A nanobody against a PsbP C-terminal domain-containing protein

The surface covered by this nanobody consists of one face of a helix, the strands beside it and the loops at their edge. It belongs to a PsbP C-terminal domain-containing protein from Bacillota, and the sequence shown may be a single domain of that protein.

Target sequence: MSYLDEDFLKLKRREKYAKYSTLETGIYIKDELVEFEPRDIPELNINASLPKTFVRMPLSIAKIKYPSETRPQMIFTSLDTTVNFTFSVYPQDVPLDQVKRVAEQMKAMLKKVNPANIFYDLQAEVAENRALCWFNYKSYAIDDQIYTIMYLLAAEKGKILHGTFSCRFDSMNEWNRAAIQVIQSVKVMDT

Starting nanobody: QLQLVESGGGLVQAGGSLRLSCTASGFSLLMGWFRQGPGKEREFVASIILIIGKTYYADSVKGRFTISRDNAKNTLYLQMNSLKSEDTAVYYCATTLLALDDVTDPDEYAYWGKGTRVTVSS

Modelled complex:
């Protein structure tokens, strides 16, 4: 079997993965096609496109992974609980042009609380009726390194949405594209 | 305009319990409780970084007081157990939108409630 045959197979795989790069098509993560579906979260009056296999985290597990009583209002998790999306809605009015500044203050507070955290990027996405700002970082748990994307979203007057994506740090490259798209898919439903 | 309203103060016997509430009208990164006893400076009691839920307590209240937040009601609580006469004070809720260098320093908090009185009798 020639070296050119291996290069040809790699090219075909890359072409296949390029076709599956959005929430609508599904996304390959660790060589498996992950399919996404819109999920209503009526408790928070929001909708997000989440992996079809993700479930709401049981309270018993949530108390262990998020031991503070201020844990996220809604947590969707993989079956092994290592990949998580969180959502919390606050009845607070943050003007669209202030969302980035507030996210920068959140990042600064996290850095002061735990100086060992390693921060990478901060991105703001502003549209006519919507402002999203997210930043990502590495943190250290007792036996693990965690990759987190924290986000702040203003999409309805009088409300602000805060949440996170998290996974093991060694899964960052596999999940990052999908995680950002999930965060970007979050919208507030009419009441 | 961010507004803070405390409630839940009152008269209680030593060893008793009270729960203070603070309702905030706006977004904040950090909320805290401070107290001022008769003839004393305002002192730190407890605080919480709202987004990550990390809590801080003054040594004098650790194990007896618990700070918590009801995210749906945007309400901060201070559960005070095993109360002592030295806990007698006006209790203030405070907050800021800025990252702080020292969460125990009252001068770094931008917004304050009017306070609620707690009296612990022997």
């Amino acid at each position: 079997m020639s070296y050119l045959d291996e290069d040809f197979l790699k090219l075909k795989r890359r072409e296949k993965y390029a076709k599956y790069s959005t929430l609508e098509t599904g996304i390959y993560i660790k060589d498996e096609l992950v399919e996404f579906e819109p999920r209503d979260i009526p408790e928070l009056n929001i909708n997000a496109s989440l992996p079809k296999t993700f479930v709401r985290m049981p309270l018993s597990i949530a108390k262990i992974k998020y031991p503070s009583e201020t844990r996220p209002q809604m947590i969707f998790t993989s079956l092994d609980t290592t990949v998580n999306f969180t959502f919390s809605v606050y009845p607070q009015d943050v003007p669209l042009d202030q969302v980035k500044r507030v996210a920068e203050q959140m990042k600064a507070m996290l850095k002061k609380v735990n100086p060992a955290n390693i921060f990478y990027d901060l991105q703001a996405e502003v549209a006519e009726n919507r402002a999203l700002c997210w930043f990502n970082y590495k943190s250290y748990a007792i036996d693990d390194q965690i990759y987190t994307i924290m986000y702040l979203l203003a999409a309805e007057k009088g409300k602000i949405l805060h949440g996170t994506f998290s996974c093991r740090f060694d899964s960052m490259n596999e999940w990052n594209r999908a995680a950002i798209q999930v965060i970007q898919s979050v919208k507030v439903m009419d009441t | 305009q961010l507004q803070l309203v405390e409630s839940g103060g009152g008269l209680v016997q030593a060893g008793g319990s009270l729960r203070l509430s603070c309702t905030a009208s706006g977004f904040s990164l950090l909320m805290g409780w401070f107290r001022q006893g008769p003839g004393k400076e305002r002192e730190f009691v407890a605080s919480i970084i709202l987004i990550i839920g990390k809590t801080y307590y003054a040594d004098s209240v650790k194990g007896r007081f618990t700070i918590s937040r009801d995210n749906a009601k945007n309400t901060l609580y201070l559960q005070m157990n095993s109360l002592k006469s030295e806990d007698t004070a006006v209790y203030y809720c405070a907050t800021t939108l800025l990252a702080l260098d020292d969460v125990t320093d009252p001068d770094e908090y931008a917004y304050w409630g009017k306070g609620t009185r707690v009296t612990v009798s022997s």

None of these binders has been made or assayed, so structures and outcomes alike are predictions. Residues are numbered sequentially along each chain, without an antibody numbering scheme. Each round applies replacements to the working design, the best binder so far, and is judged against it.

The first round makes the replacement Leu100Val. The starting nanobody cannot be placed reliably on the target, so the leucine's contacts are unknown. The variant outperforms it by a wide margin in silico and becomes the working design. Val100 rests against Met109 of the target helix. The shorter side chain may fit more easily there, though there is no dependable earlier pose for comparison.

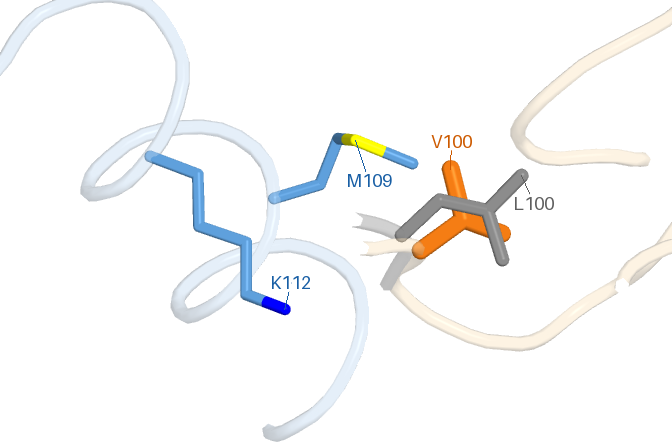
Leu100Val beside target Met109 and Lys112, with the old side chain in gray, the new one in orange and target residues in blue. Each close-up shows one of several predicted models, with close polar atoms joined by dashes; a bond that most other predictions lack is treated as absent in the text.

Round two, Leu98Asp, changes a leucine that lies against target Gln105. The result scores above the working design and is kept. Asp98 forms a salt bridge with target Arg101, and the backbone of binder Gly53 gains a hydrogen bond to target Thr70. An acid probably suits this polar, positively charged part of the helix better than a hydrocarbon does.

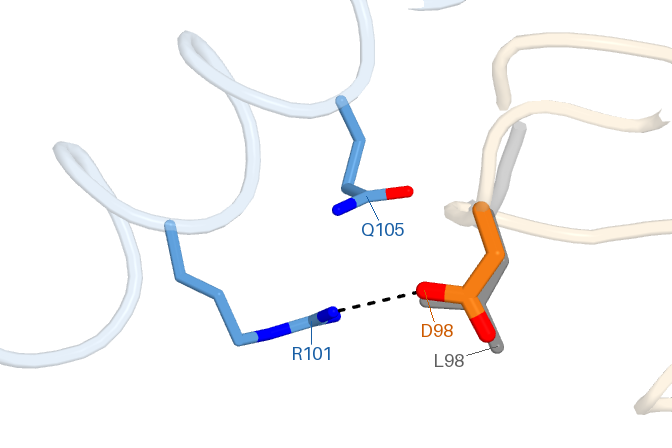
Leu98Asp with target Arg101 and Gln105.

In round three, Asp101Tyr replaces the binder's salt-bridge partner for target Lys112. This variant underperforms in silico and is dropped. The tyrosine only grazes the lysine, and although the backbone of binder Val100 now bonds to it, binder Ile48, Leu50 and Gly53 lose contacts with target Thr70. A bulky ring seems a poorer partner for the lysine than a short polar group.

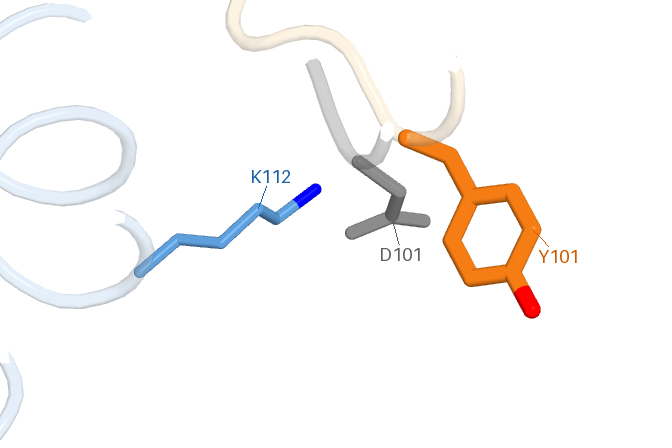
Asp101Tyr next to target Lys112.

Round four combines Gly53Ser + Val100Leu. The glycine bonds through its backbone to target Thr70, while the valine by now only brushes target Met109 and Lys112. The pair is inferior by the score and is set aside. Ser53 hydrogen-bonds to target Ser68 and Thr70, and Leu100 remains in light contact, but binder Ile48 and Leu50 lose their hold on that threonine. The first round makes the returning leucine a suspect, although the serine may also contribute.

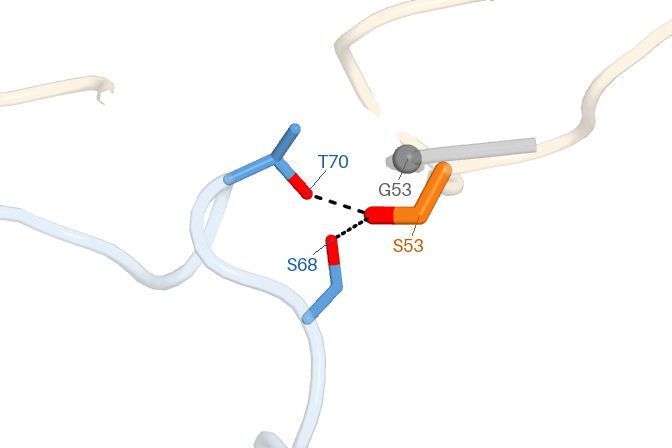
Gly53Ser with target Ser68 and Thr70.

Round five brings Ile51Phe + Asp98Glu. The isoleucine sits against target Met106, Leu110 and His162, and the aspartate pairs with target Arg101. This combination is superior by the score, and both replacements join Val100 in the working design. Phe51 keeps the isoleucine's partners and adds target Met109 and Met150, while Glu98 preserves the salt bridge. Fuller packing between helix and strands is a plausible cause, but the longer acid may share the credit.

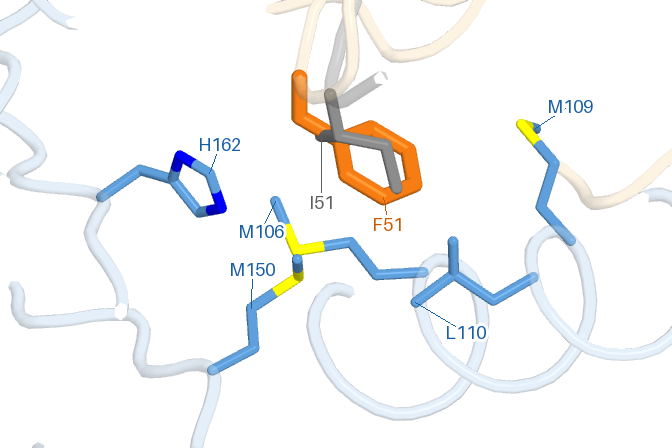
Ile51Phe among target Met106, Met109, Leu110, Met150 and His162.

Ile48Leu + Ala99Trp follows in round six. The isoleucine skims target Thr70, whereas the alanine nestles against target Ala108, Met109 and Lys112 and bonds through its backbone to Gln105. The variant scores far below the working design. Trp99 keeps the alanine's contacts and Leu48 skims target Glu69, but binder Phe27 leaves target Val94 and binder Phe51 leaves target His162. The large indole may disturb how the binder sits on the helix, though its effect is not isolated.

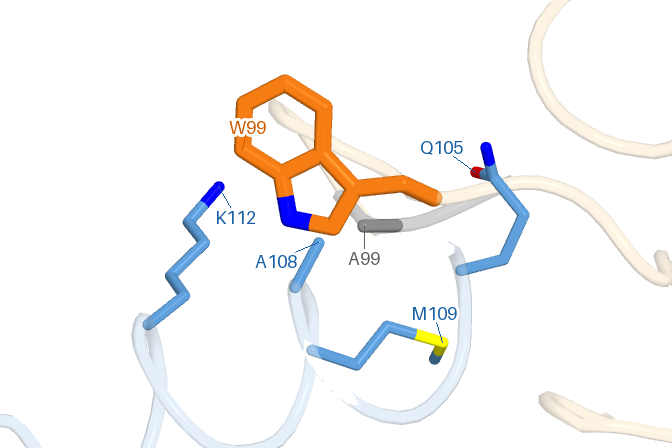
Ala99Trp against target Gln105, Ala108, Met109 and Lys112.

Round seven, Phe51Arg, exchanges the ring that touches target Met106, Met109, Leu110, Met150 and His162. It underperforms in silico, so the phenylalanine stays. Arg51 hydrogen-bonds to target Tyr90 and His162 and still lies against the histidine, but gives up the methionines and the leucine. The new polar bonds apparently do not fully repay the lost nonpolar packing.

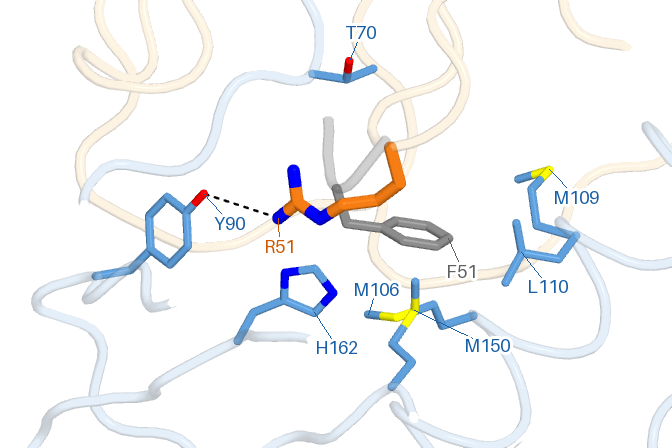
Phe51Arg with target residues including Tyr90, Met106, Met109, Leu110, Met150 and His162.

In round eight, Gly26Tyr adds a side chain where the binder just reaches target Gln92. By the score it is greatly inferior, and the glycine is retained. Tyr26 finds no stable partner, and the whole pose moves, taking binder Phe27 off target Tyr90 and Ile160. Glycine may allow a backbone shape or a close approach that the neighboring phenylalanine needs.

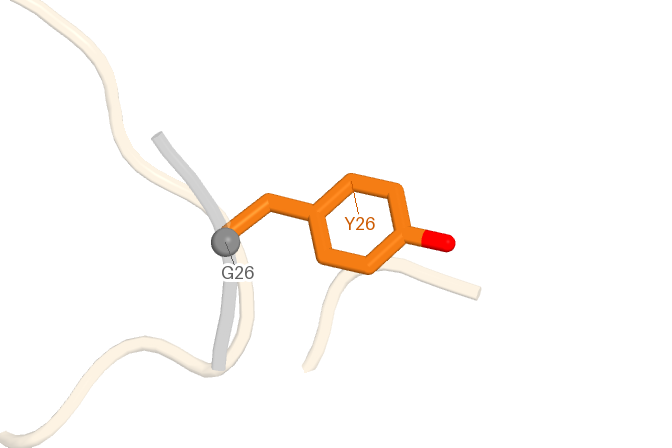
Gly26Tyr, with the previous binder superimposed on the new pose and no target residue near enough to draw.

Round nine makes Phe27Glu, at a ring surrounded by target Tyr90, Val94, Val102, Met106 and Ile160. The variant underperforms heavily in silico and is discarded. Glu27 touches target Val94 and forms a salt bridge with Arg101, while binder Phe51 loses target Met109, Leu110 and Met150. The ring at position 27 probably anchors the binder in a hydrophobic hollow, a role that a charged group cannot fill.

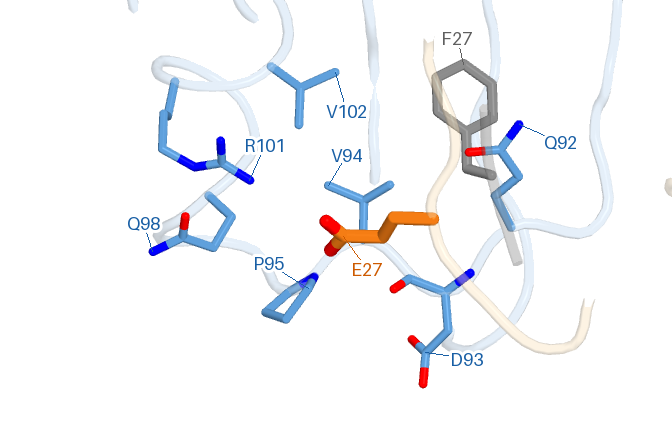
Phe27Glu near target residues including Gln92, Val94, Arg101 and Val102.

With Asp101Asn, round ten returns to the aspartate paired with target Lys112. The variant scores about level with the working design, which keeps its aspartate. Asn101 hydrogen-bonds to the same lysine. Taken with the tyrosine result, this suggests that a compact polar partner matters more here than a full negative charge.

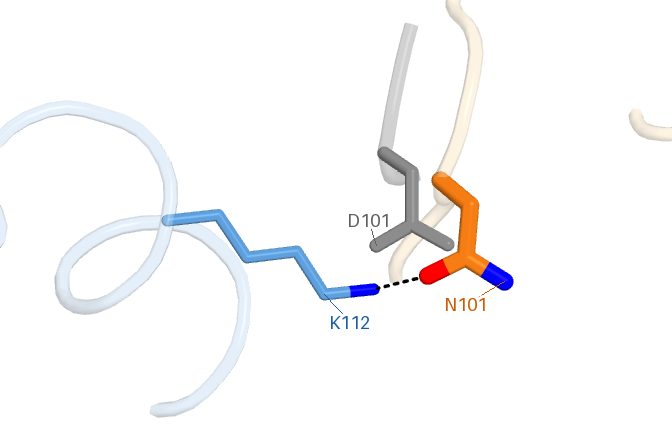
Asp101Asn next to target Lys112.

Round eleven, Phe51Val, puts a small branched side chain in place of the ring lying among the target's methionines, Leu110 and His162. It scores below the working design and is not kept. Val51 still meets target Met106, Met150 and His162, but no longer Met109 or Leu110. Nonpolar character alone seems insufficient without the size to span the pocket.

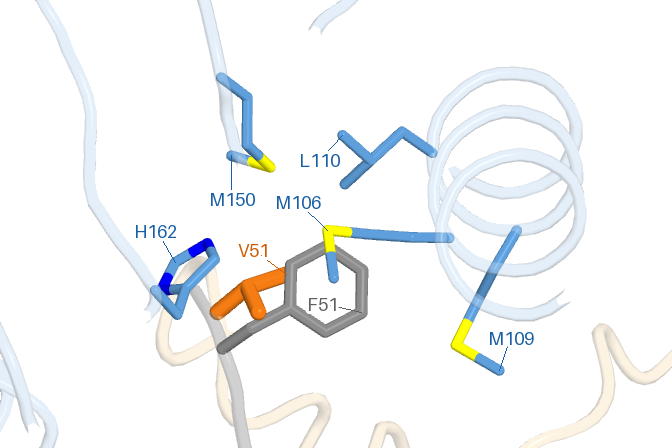
Phe51Val among target Met106, Met109, Leu110, Met150 and His162.

In round twelve, Ala99Asp alters the residue that bonds to target Gln105 and sits against Ala108, Met109 and Lys112. The outcome is far inferior by the score, and the alanine remains. Asp99 has only glancing contact with target Gln105 and Ala108, and the backbone hydrogen bond is gone. Despite the nearby lysine, a carboxylate is probably too costly to strip of water and press against the helix.

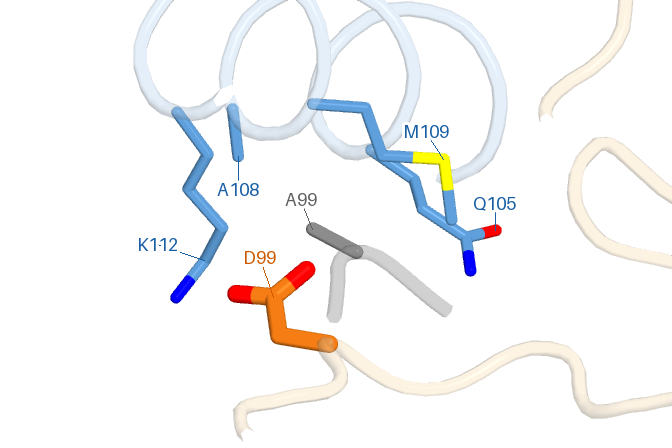
Ala99Asp with target Gln105, Ala108, Met109 and Lys112.

Round thirteen tries Ile48Val, at a side chain in faint contact with target Thr70. The two designs perform about equally in silico, and the isoleucine stays. Val48 touches the threonine just as lightly, so the missing methyl group probably contributes little to the interface.

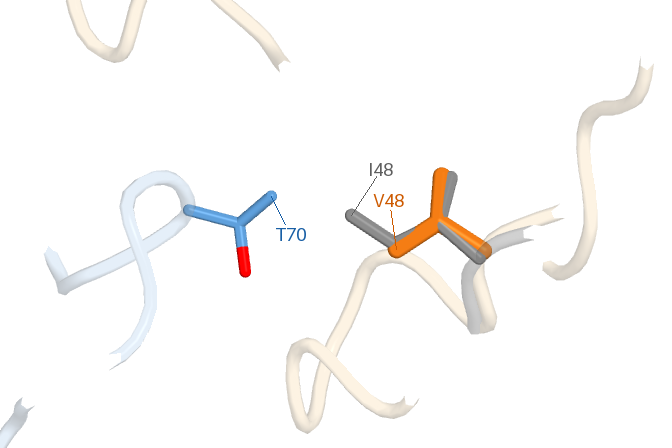
Ile48Val beside target Thr70.

Leu97His, in round fourteen, changes a leucine that just meets target Gln105. The variant is inferior by the score and is left behind. His97 makes the same marginal contact, and the interface contacts do not explain the decline.

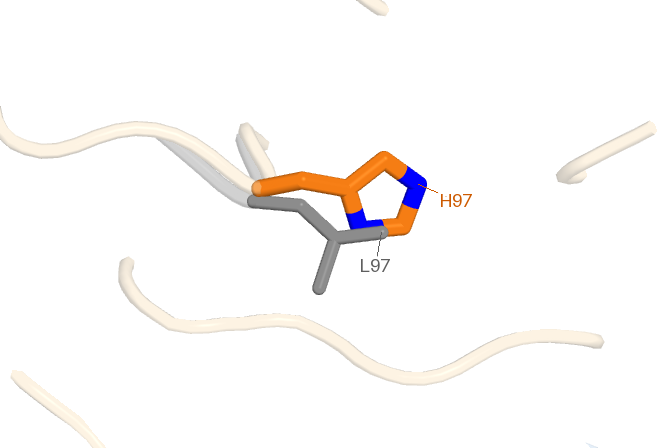
Leu97His, with no target residue near enough to draw.

Round fifteen joins Leu29Phe + Val100Ile. The leucine lies along target Val102, Gln105, Met106 and Met109, and the valine lightly touches Met109 and Lys112. Together they score far below the working design, and neither is adopted. Phe29 loses target Val102, Ile100 settles against target Met109, and binder Phe51 parts from target Met109, Leu110 and Met150. Added bulk at either position could keep that ring from seating fully.

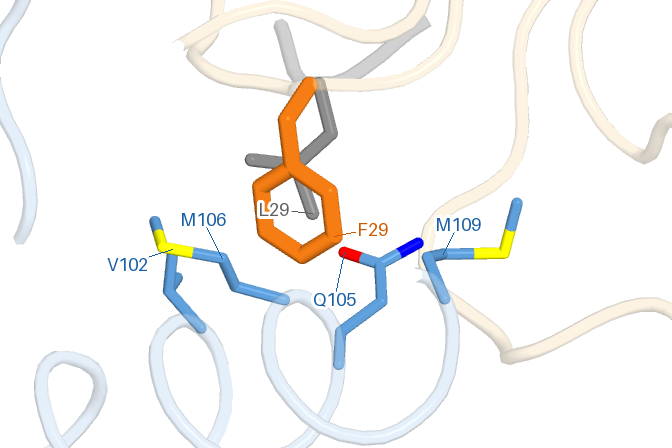
Leu29Phe along target Val102, Gln105, Met106 and Met109.

Round sixteen makes Phe51Ser, again at the ring that reaches from the target helix to Met150 and His162 in the strands. It underperforms by a large margin in silico and is rejected. Ser51 retains packing only with target Met106 and Met150. Being both small and polar, serine likely leaves much of this oily pocket unfilled.

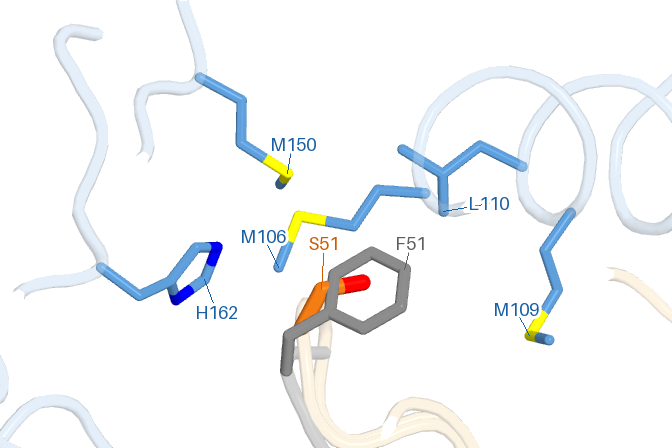
Phe51Ser among target Met106, Met109, Leu110, Met150 and His162.

In round seventeen the replacements are Phe27Ile + Leu29Met. Both original residues touch target Val102 and Met106, with the ring also reaching Tyr90, Val94 and Ile160, and the leucine Gln105 and Met109. The pair proves greatly inferior by the score and is dropped. Ile27 contacts target Tyr90, Gln92 and Ile160, Met29 keeps target Gln105 and Met106, and neither holds Val102. Since both remain hydrophobic, shape is the likely issue, though their effects cannot be separated.

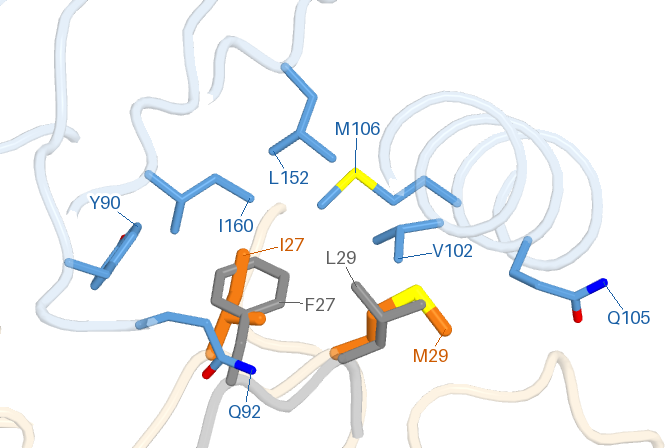
Phe27Ile + Leu29Met with target Tyr90, Gln92, Val102, Gln105, Met106, Leu152 and Ile160.

Round eighteen, Phe51Gly, removes the side chain that meets target Met106, Met109, Leu110, Met150 and His162. The variant scores far below the working design, which stands unchanged. Gly51 keeps only a trace of contact with the histidine. As with valine and serine, the loss probably reflects nonpolar surface left uncovered.

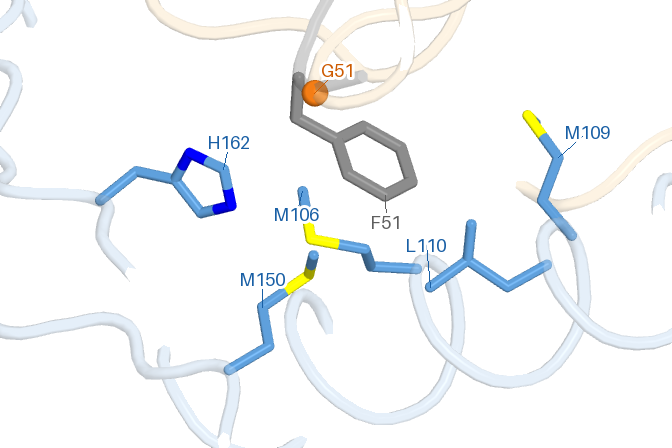
Phe51Gly among target Met106, Met109, Leu110, Met150 and His162.

The best design overall is that of round five, which differs from the start by Ile51Phe + Leu98Glu + Leu100Val. It far outperforms the starting nanobody in silico, and its interface is predicted with confidence.

Final nanobody: QLQLVESGGGLVQAGGSLRLSCTASGFSLLMGWFRQGPGKEREFVASIILFIGKTYYADSVKGRFTISRDNAKNTLYLQMNSLKSEDTAVYYCATTLEAVDDVTDPDEYAYWGKGTRVTVSS

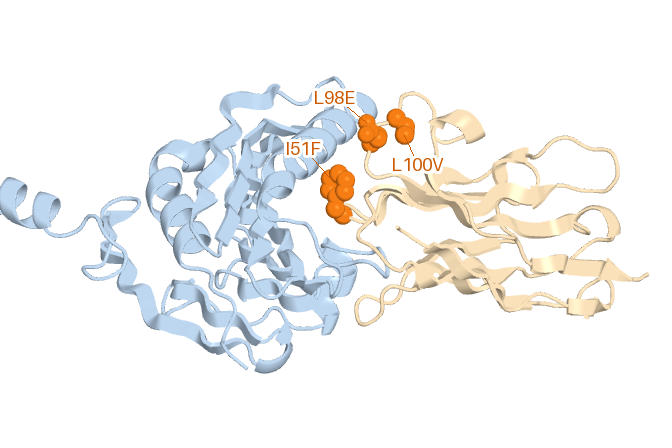
The whole final complex, with the target in pale blue, the binder in pale orange and the side chains that differ from the start as orange spheres.

Against this target, the predictions favor a closely fitted hydrophobic center built on binder positions 27, 29 and 51. Phenylalanine at 27 lies between target Tyr90, Val94, Ile160 and the helix, and leucine at 29 follows the helix face. Position 51 does best with a large nonpolar ring that reaches target Met106, Met109, Leu110 and Met150 together. Nearby, the preference is for small binder residues: glycine at 26, alanine at 99 and valine rather than leucine at 100.

At the rim, the predictions favor an acid at binder position 98 facing target Arg101, and a short polar side chain, aspartate or asparagine, at binder position 101 facing target Lys112. Binder position 48 accepts isoleucine or valine, while 97 does better with leucine than histidine. The changes to avoid are charge at 27, 51 or 99, a small side chain at 51, and added bulk around the center. In these models, a new hydrogen bond or salt bridge does not make up for lost central packing.